User: The target is a Knr4/Smi1-like domain-containing protein from Planctomycetota. The site is mostly loops, with acidic and basic side chains mixed among glycines and a few hydrophobic groups. How does a 63-residue minibinder complement such an uneven surface?

Target: MSSLMRNLDEIGIRQRPSVGSRAAPTDLEIADFERAFSLLLPADYVSFLLYCNGGHPRLEFCPSGASDSNWGVCAGTLYFLNSSEKDQTENLRYESELHKALLGDGLVPIPDDGCGNLIVLDCGESPPSVKTLIDDTASNGLTQVAPTSADLVDMLTEPGL

Starting binder: GPTEEQKEKTAEVALAIARGESKDVRKLKDLVKDNYKSKKTKRRIMYYFNFGTEEELVKAIMA

Computed backbone of the complex, before any changes:
């Protein structure tokens, strides 16, 4: 984990009882995703997928960098990656294809908040940064919230009421 | 806000998934997004869908 300061167990990733834990993605599954979307996933995000392939963190709140308000987006559902469920909701491949027209090239949604908002990895930058997209018709674009996915993980906090 | 019919449909879909009778999580997410306006309410529904009992989930949906 490059530059990660927090113990990953601290974020408290849980699984729905009906789903359970998923095995880490294989190198082939990662390479197939990268080939399908013509991008390279950053090592810190891949390390996170290897730590826990999808799930629902207890520390889900990510403050927005877009305004002077206390607004933010929740990392409510972290997407998983595997080939056996490639056509299922919350699979990274499926969600990336679903949102491709909205996001364009090089952007990978990595969780959503269950309300239509996305936290995305911008693989068009070097290193890839983390941005939010608010599903609000007044929103005009992506707002950077972390310089890397490891930094995103370090900033997650308990959700507000 | 949602009509009683919309709440009932949402609860039906959510419970079917929670009971292992359906895997159509997309359908639930769409119903919640389309039928509920309050972000707080939508977040509560998804929270109890992910971590709550059936009773807590239905209460959040029907509130």
């Amino acid at each position: 984990m490059s530059s990660l300061m927090r113990n990953l167990d601290e974020i408290g990733i849980r699984q729905r009882p009906s789903v359970g834990s998923r095995a880490a993605p294989t190198d082939l599954e990662i390479a197939d995703f990268e080939r399908a979307f013509s991008l390279l996933l950053p090592a810190d995000y891949v390390s996170f997928l290897l730590y826990c392939n999808g799930g629902h963190p207890r520390l889900e709140f990510c403050p927005s960098g877009a305004s002077d308000s206390n607004w933010g987006v929740c990392a409510g559902t972290l997407y998983f990656l595997n080939s056996s469920e490639k056509d299922q909701t919350e699979n990274l491949r499926y969600e990336s294809e679903l949102h491709k027209a909205l996001l364009g090239d090089g952007l990978v949604p990595i969780p959503d908040d269950g309300c239509g908002n996305l936290i995305v990895l911008d693989c068009g930058e070097s290193p890839p940064s983390v941005k939010t997209l608010i599903d609000d018709t007044a929103s005009n674009g992506l707002t950077q919230v972390a310089p890397t996915s490891a930094d995103l993980v370090d900033m997650l906090t308990e959700p507000g009421l | 806000g949602p009509t009683e019919e919309q709440k009932e449909k949402t609860a039906e879909v959510a419970l079917a998934i929670a009971r292992g009778e359906s895997k159509d999580v997309r359908k639930l997410k769409d119903l919640v997004k389309d039928n509920y306006k309050s972000k707080k309410t939508k977040r509560r529904i998804m929270y109890y869908f992910n971590f709550g009992t059936e009773e807590e989930l239905v209460k959040a949906i029907m509130a």

Advisor: We can compare each variant with the template, meaning the best design so far. All structures and binding effects here are computed predictions, not experimental measurements.

User: In the binder's second helix, Val25 rests against target Thr89, and Lys29 forms salt bridges with target Glu90 and Asp112. Does tyrosine in place of Val25, with arginine in place of Lys29, weaken the interaction?

Advisor: Yes, it is predicted to weaken it. No reliable bound arrangement emerges, so contacts cannot show which substitution is responsible.

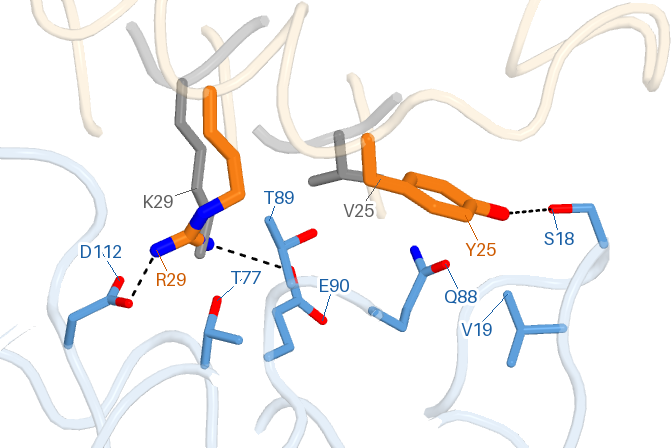
Tyrosine in place of Val25 and arginine in place of Lys29 near target Thr89, Glu90 and Asp112, with old side chains gray, new ones orange and target residues blue. Only one of the repeated predictions is pictured each time, with dashes for its possible hydrogen bonds; the text goes by what most predictions agree on, which may be fewer bonds.

User: How would you categorise isoleucine in place of the salt-bridging Lys29 alone?

Advisor: Affinity-reducing, in the prediction. The binder's placement is uncertain, but losing a positive charge beside two target carboxylates is a plausible cause.

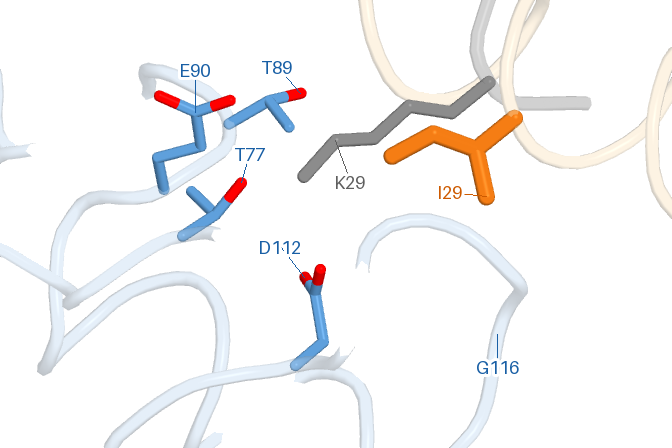
Isoleucine in place of Lys29, near target Glu90 and Asp112.

User: In the third helix, Lys39 lies against target Trp71, while Tyr47 grazes target Arg14. What affinity change is expected from glutamine in place of Lys39 and histidine in place of Tyr47?

Advisor: A large predicted increase, making this the template. His47 hydrogen-bonds to target Glu60 and meets target Leu161, while Gln39 only brushes target Asp113, Cys115 and Asn117. Binder Arg43 loses its salt bridge to Glu60, but binder Ile17, Lys29 and Arg44 gain contacts with target Ser18, Gly114 and Leu161, respectively. The histidine's bond may drive the gain, though neither substitution is tested alone.

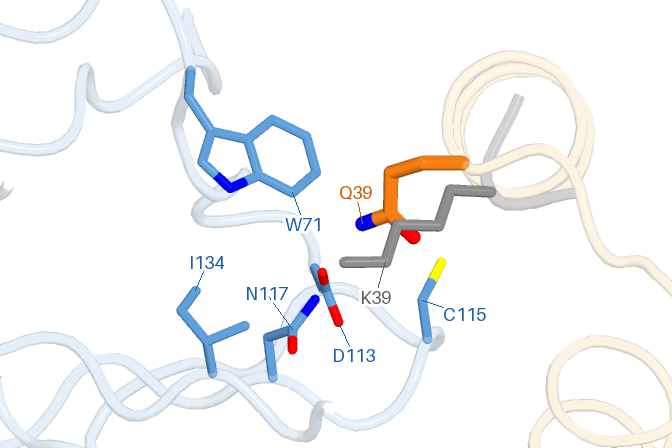
Glutamine in place of Lys39, near target Trp71, Asp113 and Cys115.

User: Lys29 retains its salt bridges, and Arg44 now touches target Leu161. Does glycine in place of Lys29, with histidine in place of Arg44, improve binding, or is it a liability?

Advisor: It's a predicted liability. His44 keeps the leucine contact, but Gly29 loses both salt bridges. That loss probably matters, and glycine may also loosen the helix.

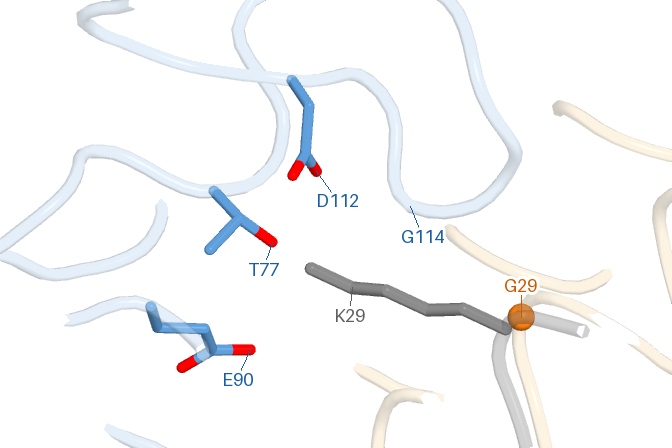
Glycine in place of Lys29, near target Glu90, Asp112 and Gly114.

User: In the third helix, Arg43 contacts target Cys74, and Asn50 hydrogen-bonds to target Arg16, His56 and the Gly76 backbone. What happens with phenylalanine in place of Arg43 and serine in place of Asn50?

Advisor: Modelled binding gets much weaker, with no dependable pose. Disrupting the asparagine's bonds could contribute, but the two effects cannot be separated.

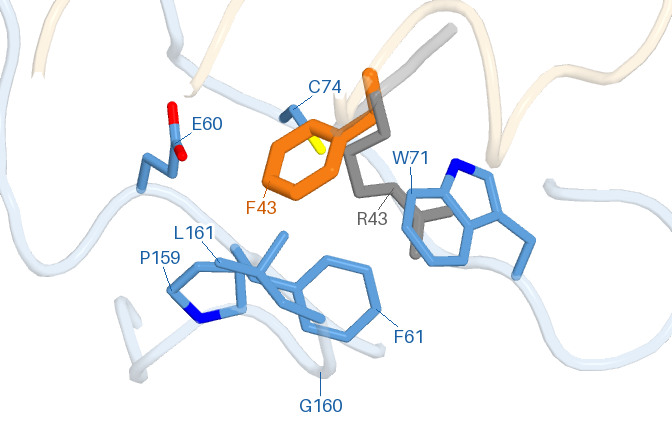
Phenylalanine in place of Arg43, near target Glu60, Trp71 and Cys74.

User: Ile17, in the first helix, has a backbone hydrogen bond with target Ser18. Does lysine in place of Ile17 weaken the interaction?

Advisor: Yes, the predicted weakening is large. Lys17 hardly reaches the serine, and binder Lys33 and Arg44 lose contact with target Gly116 and Leu161. These distant losses suggest that isoleucine helps position the helices.

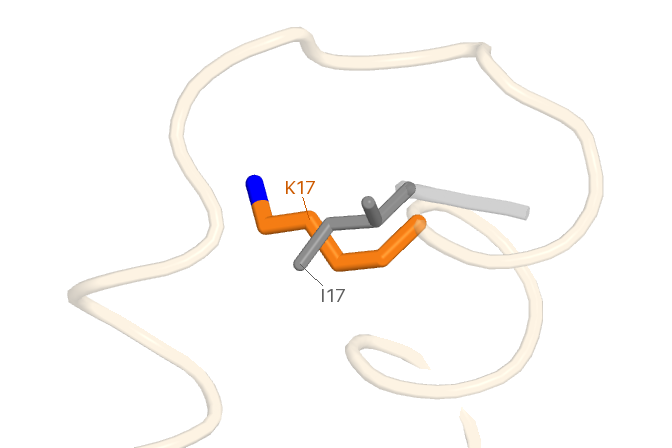
Lysine in place of Ile17, with no target residue close enough to draw.

User: Gly20, in a binder loop, skims target Ser18. How would you categorise leucine in place of Gly20, with arginine in place of the salt-bridging Lys29?

Advisor: Strongly affinity-reducing, as computed. There is no trustworthy complex to explain why, although the loop may need glycine's flexibility.

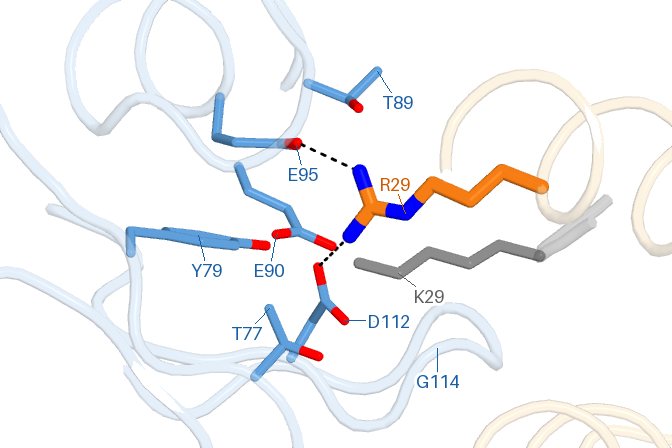
Arginine in place of Lys29, near target Glu90, Glu95 and Asp112.

User: Lys33, in the second helix, pairs with target Asp135 and touches target Cys115 and Gly116, while Gln39 makes only glancing contacts. What change is expected from glutamate in place of Lys33 and threonine in place of Gln39?

Advisor: A large decrease in predicted affinity. Glu33 loses the salt bridge, and Thr39 has no lasting contact. Repulsion between Glu33 and the target aspartate is a likely contributor.

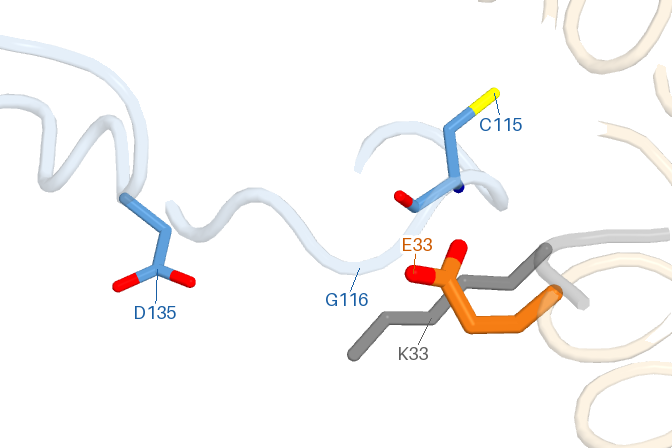
Glutamate in place of Lys33, near target Cys115, Gly116 and Asp135.

User: Asn50 has hydrogen bonds to target Arg16, His56 and Gly76. Is glycine in place of Asn50 an improvement or a liability?

Advisor: A severe predicted liability, and the binder finds no convincing placement. This lone substitution suggests that the side chain matters, though glycine could also destabilise the helix.

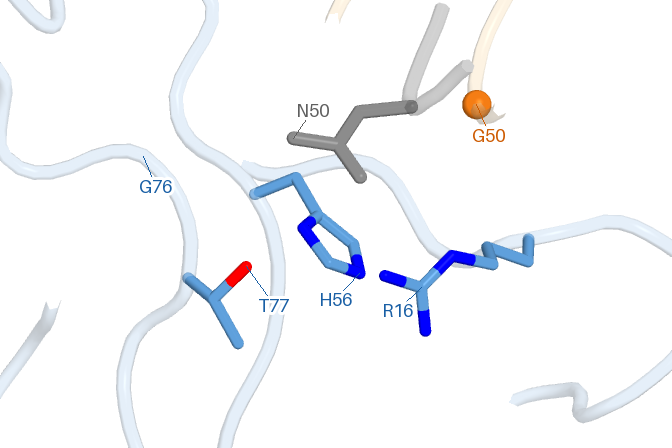
Glycine in place of Asn50, near target Arg16, His56 and Gly76.

User: His47 bonds to target Glu60. What happens with tyrosine in place of His47 and phenylalanine in place of the hydrogen-bonding Asn50?

Advisor: Computed binding gets much weaker. Tyr47 bonds to the target Arg58 backbone instead of Glu60. Phe50 lies against target Arg16 and His56, with a backbone bond to target Arg14. The added packing apparently cannot replace the original polar contacts.

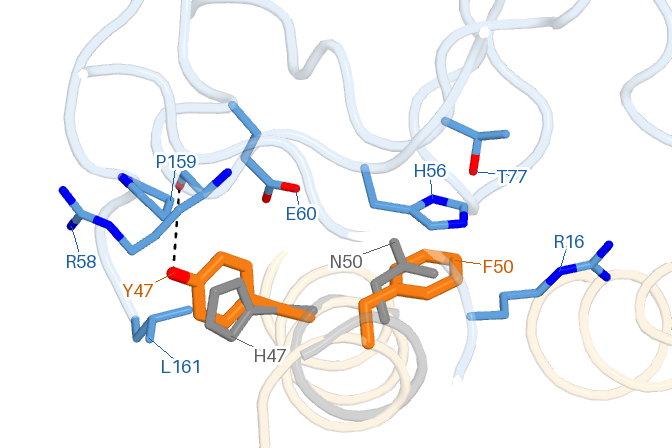
Tyrosine in place of His47 and phenylalanine in place of Asn50, near target Arg16, His56 and Glu60.

User: Arg26, in the second helix, leans on target Thr89 and Leu98, and Lys29 pairs with target Glu90 and Asp112. Does glutamine in place of Arg26, with arginine in place of Lys29, weaken the interaction?

Advisor: Yes, the modelled interaction weakens. Gln26 scarcely reaches either partner, and Arg29 keeps target Asp112 but trades Glu90 for Glu95. Either lost packing or altered charge pairing could be responsible.

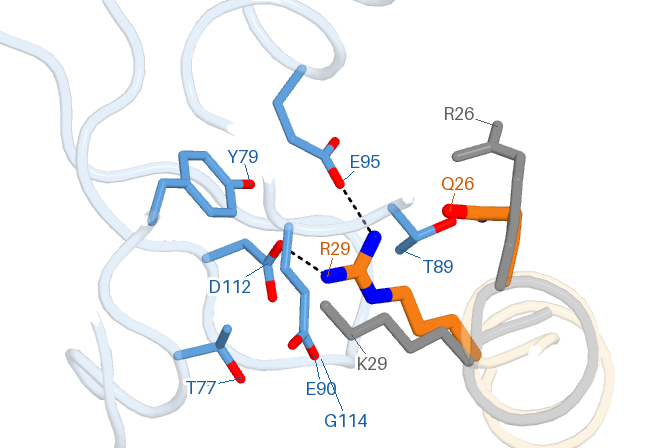
Glutamine in place of Arg26 and arginine in place of Lys29, near target Thr89, Glu95 and Asp112.

User: Lys42, in the third helix, sits against target Cys115. How would you categorise arginine in place of Lys42?

Advisor: Affinity-reducing, by prediction. Arg42 preserves both charge and contact, while binder Lys33 slips off target Gly116. The contacts offer no clear explanation.

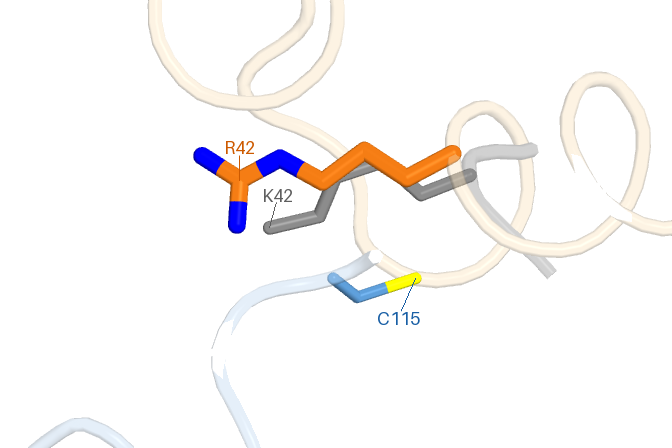
Arginine in place of Lys42, beside target Cys115.

User: Glu12, in the first helix, has no stable target contact. What change is expected from lysine in place of Glu12, with aspartate in place of the hydrogen-bonding Asn50?

Advisor: A decrease in computed affinity. Asp50 forms a salt bridge with target Arg16 and still bonds to target His56, but loses the Gly76 bond, perhaps because aspartate lacks the amide's hydrogen-bond donor. Binder Phe51 also loses some packing, and Lys12 may contribute.

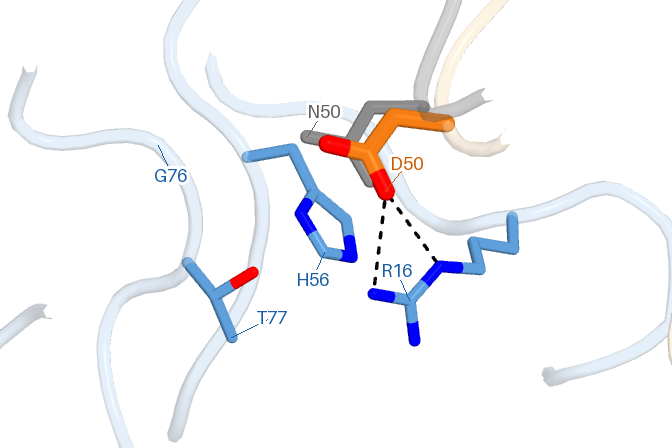
Aspartate in place of Asn50, near target Arg16, His56 and Gly76.

User: Does asparagine in place of the loosely engaged Gln39, with serine in place of the hydrogen-bonding Asn50, improve binding, or is it a liability?

Advisor: It's a major predicted liability. Asn39 settles against target Cys115, while Ser50 bonds only to target Arg16. Serine is probably too short to span the asparagine's partners.

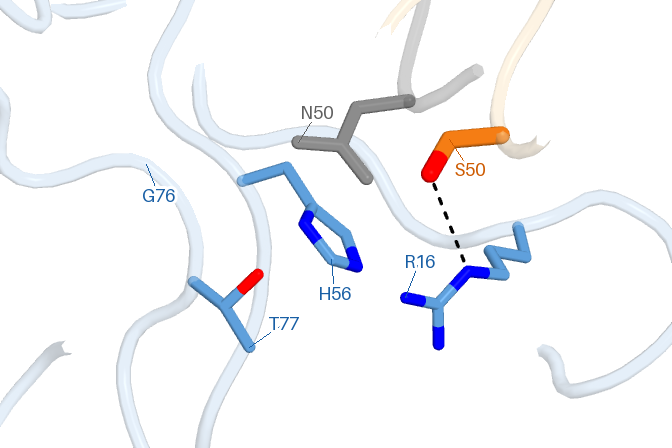
Serine in place of Asn50, near target Arg16, His56 and Gly76.

User: What happens with just tyrosine in place of Asn50, among those same partners?

Advisor: Predicted binding gets much weaker. Tyr50 touches target Arg16, His56 and Gly76, but hydrogen-bonds to target Thr77 instead. Filling the space seems insufficient without the amide's bonding geometry.

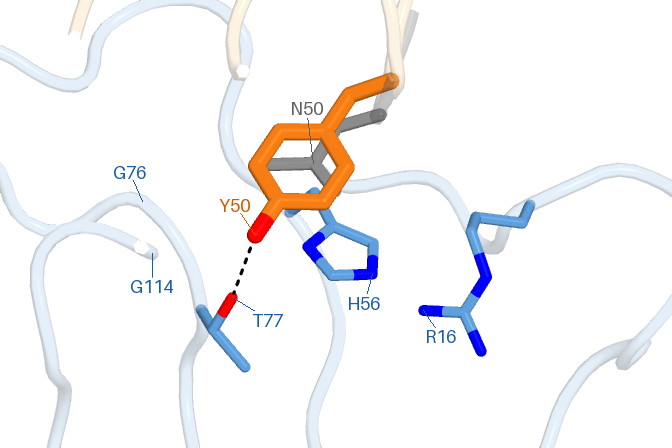
Tyrosine in place of Asn50, near target Arg16, His56 and Thr77.

User: Arg26 spans target Thr89 and Leu98. Does methionine in place of Arg26 weaken the interaction?

Advisor: Yes, it is expected to. Met26 keeps only the threonine contact. As with glutamine, the shorter reach may be the cause.

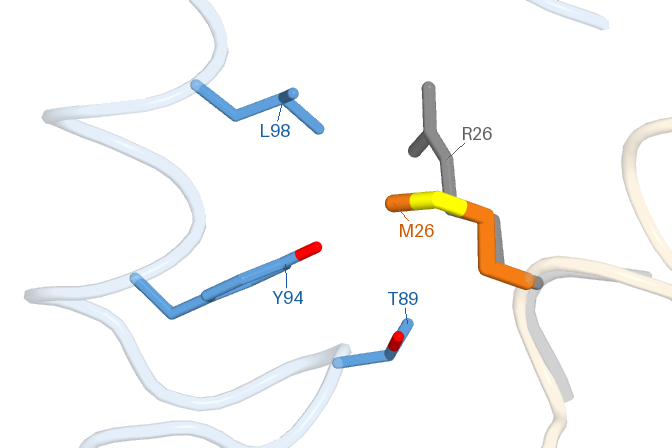
Methionine in place of Arg26, near target Thr89, Tyr94 and Leu98.

User: Binder Ala18, in the first helix, grazes target Ser18, and Phe51, in the third, covers target Arg14, His56, Pro57 and Arg58. How would you categorise valine in place of Ala18 with asparagine in place of Phe51?

Advisor: Affinity-enhancing in the prediction, so both enter the template. Val18 gains a backbone hydrogen bond with the target serine, and binder Arg43 bonds to the target Gly72 backbone. Asn51 only brushes the ring's former partners. The new bonds may outweigh the lost packing, or this largely polar patch may prefer a polar neighbour.

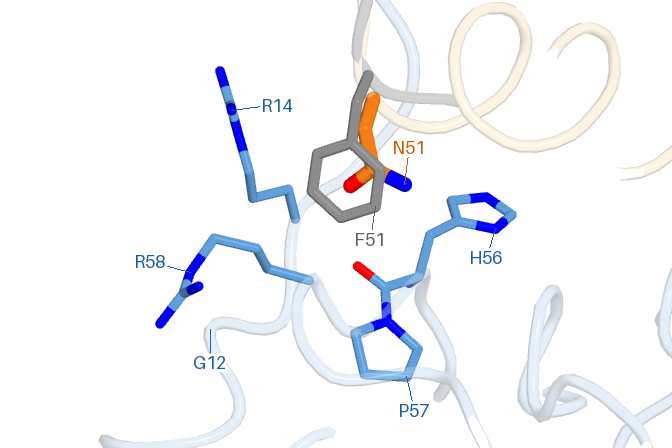
Asparagine in place of Phe51, near target Arg14, His56, Pro57 and Arg58.

User: What change is expected from histidine in place of that lightly touching Asn51?

Advisor: An increase in predicted affinity, and this becomes the template. His51 nestles against target His56 and Arg58 and hydrogen-bonds to the target Pro57 backbone. A polar ring probably suits this spot by supplying both packing and a bond.

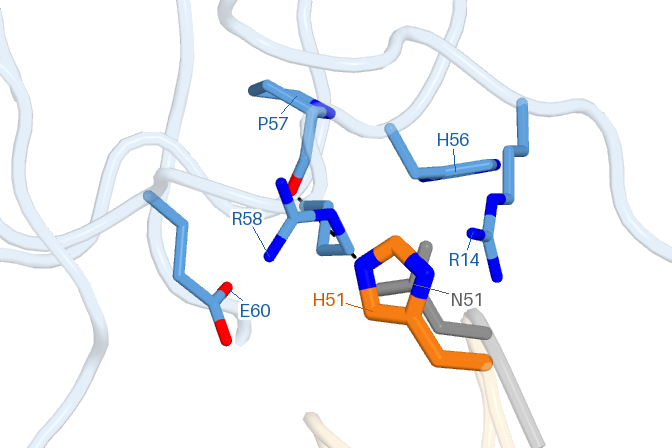
Histidine in place of Asn51, near target His56, Pro57 and Arg58.

User: His51 holds those contacts, and Gly20 still skims target Ser18. What happens with alanine in place of Gly20 and phenylalanine in place of His51?

Advisor: Modelled binding gets much weaker. Phe51 covers the patch and makes a backbone bond with target Arg14, but lacks the Pro57 bond. Ala20 remains marginal, and binder Val18 loses its bond to target Ser18. Either substitution could account for the decline.

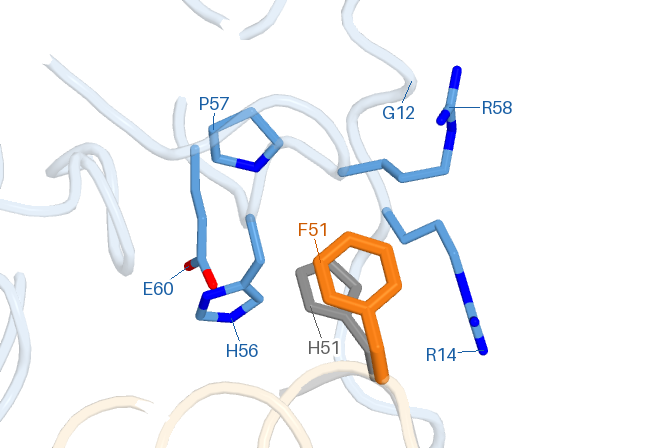
Phenylalanine in place of His51, near target Arg14, His56, Pro57 and Arg58.

User: Which design comes out best overall?

Advisor: The one carrying Val18, Gln39, His47 and His51. It is predicted to bind far better than the starting design, with a confidently modelled interface.

Final binder: GPTEEQKEKTAEVALAIVRGESKDVRKLKDLVKDNYKSQKTKRRIMHYFNHGTEEELVKAIMA

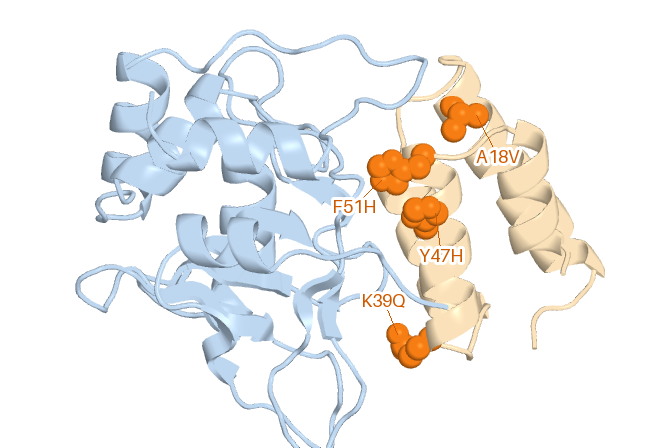
The final complex, with the target pale blue, the binder pale orange and side chains that differ from the start as orange spheres.

User: What does this target want from a binder?

Advisor: The predictions favor well-placed polar side chains on the third helix. Asn50 offers a compact amide to target Arg16, His56 and Gly76, and every variant replacing it fares worse. His51 supplies a polar ring beside target Pro57. His47 bonds to target Glu60, though its benefit is seen only together with Gln39, which rests on target Trp71 in the final complex.

On the second helix, they favor lysines at 29 and 33 facing target Glu90, Asp112 and Asp135, and a long arginine at 26 reaching target Thr89 and Leu98. On the first, they favor Ile17 and Val18, which make backbone bonds with target Ser18.

They argue against shrinking Asn50 or making it aromatic, removing the second helix's positive charges, or putting lysine at 17. Gly20 seems best kept, although it is only changed alongside other residues. Even arginine in place of Lys42 lowers predicted affinity, so matching the charge alone is not enough.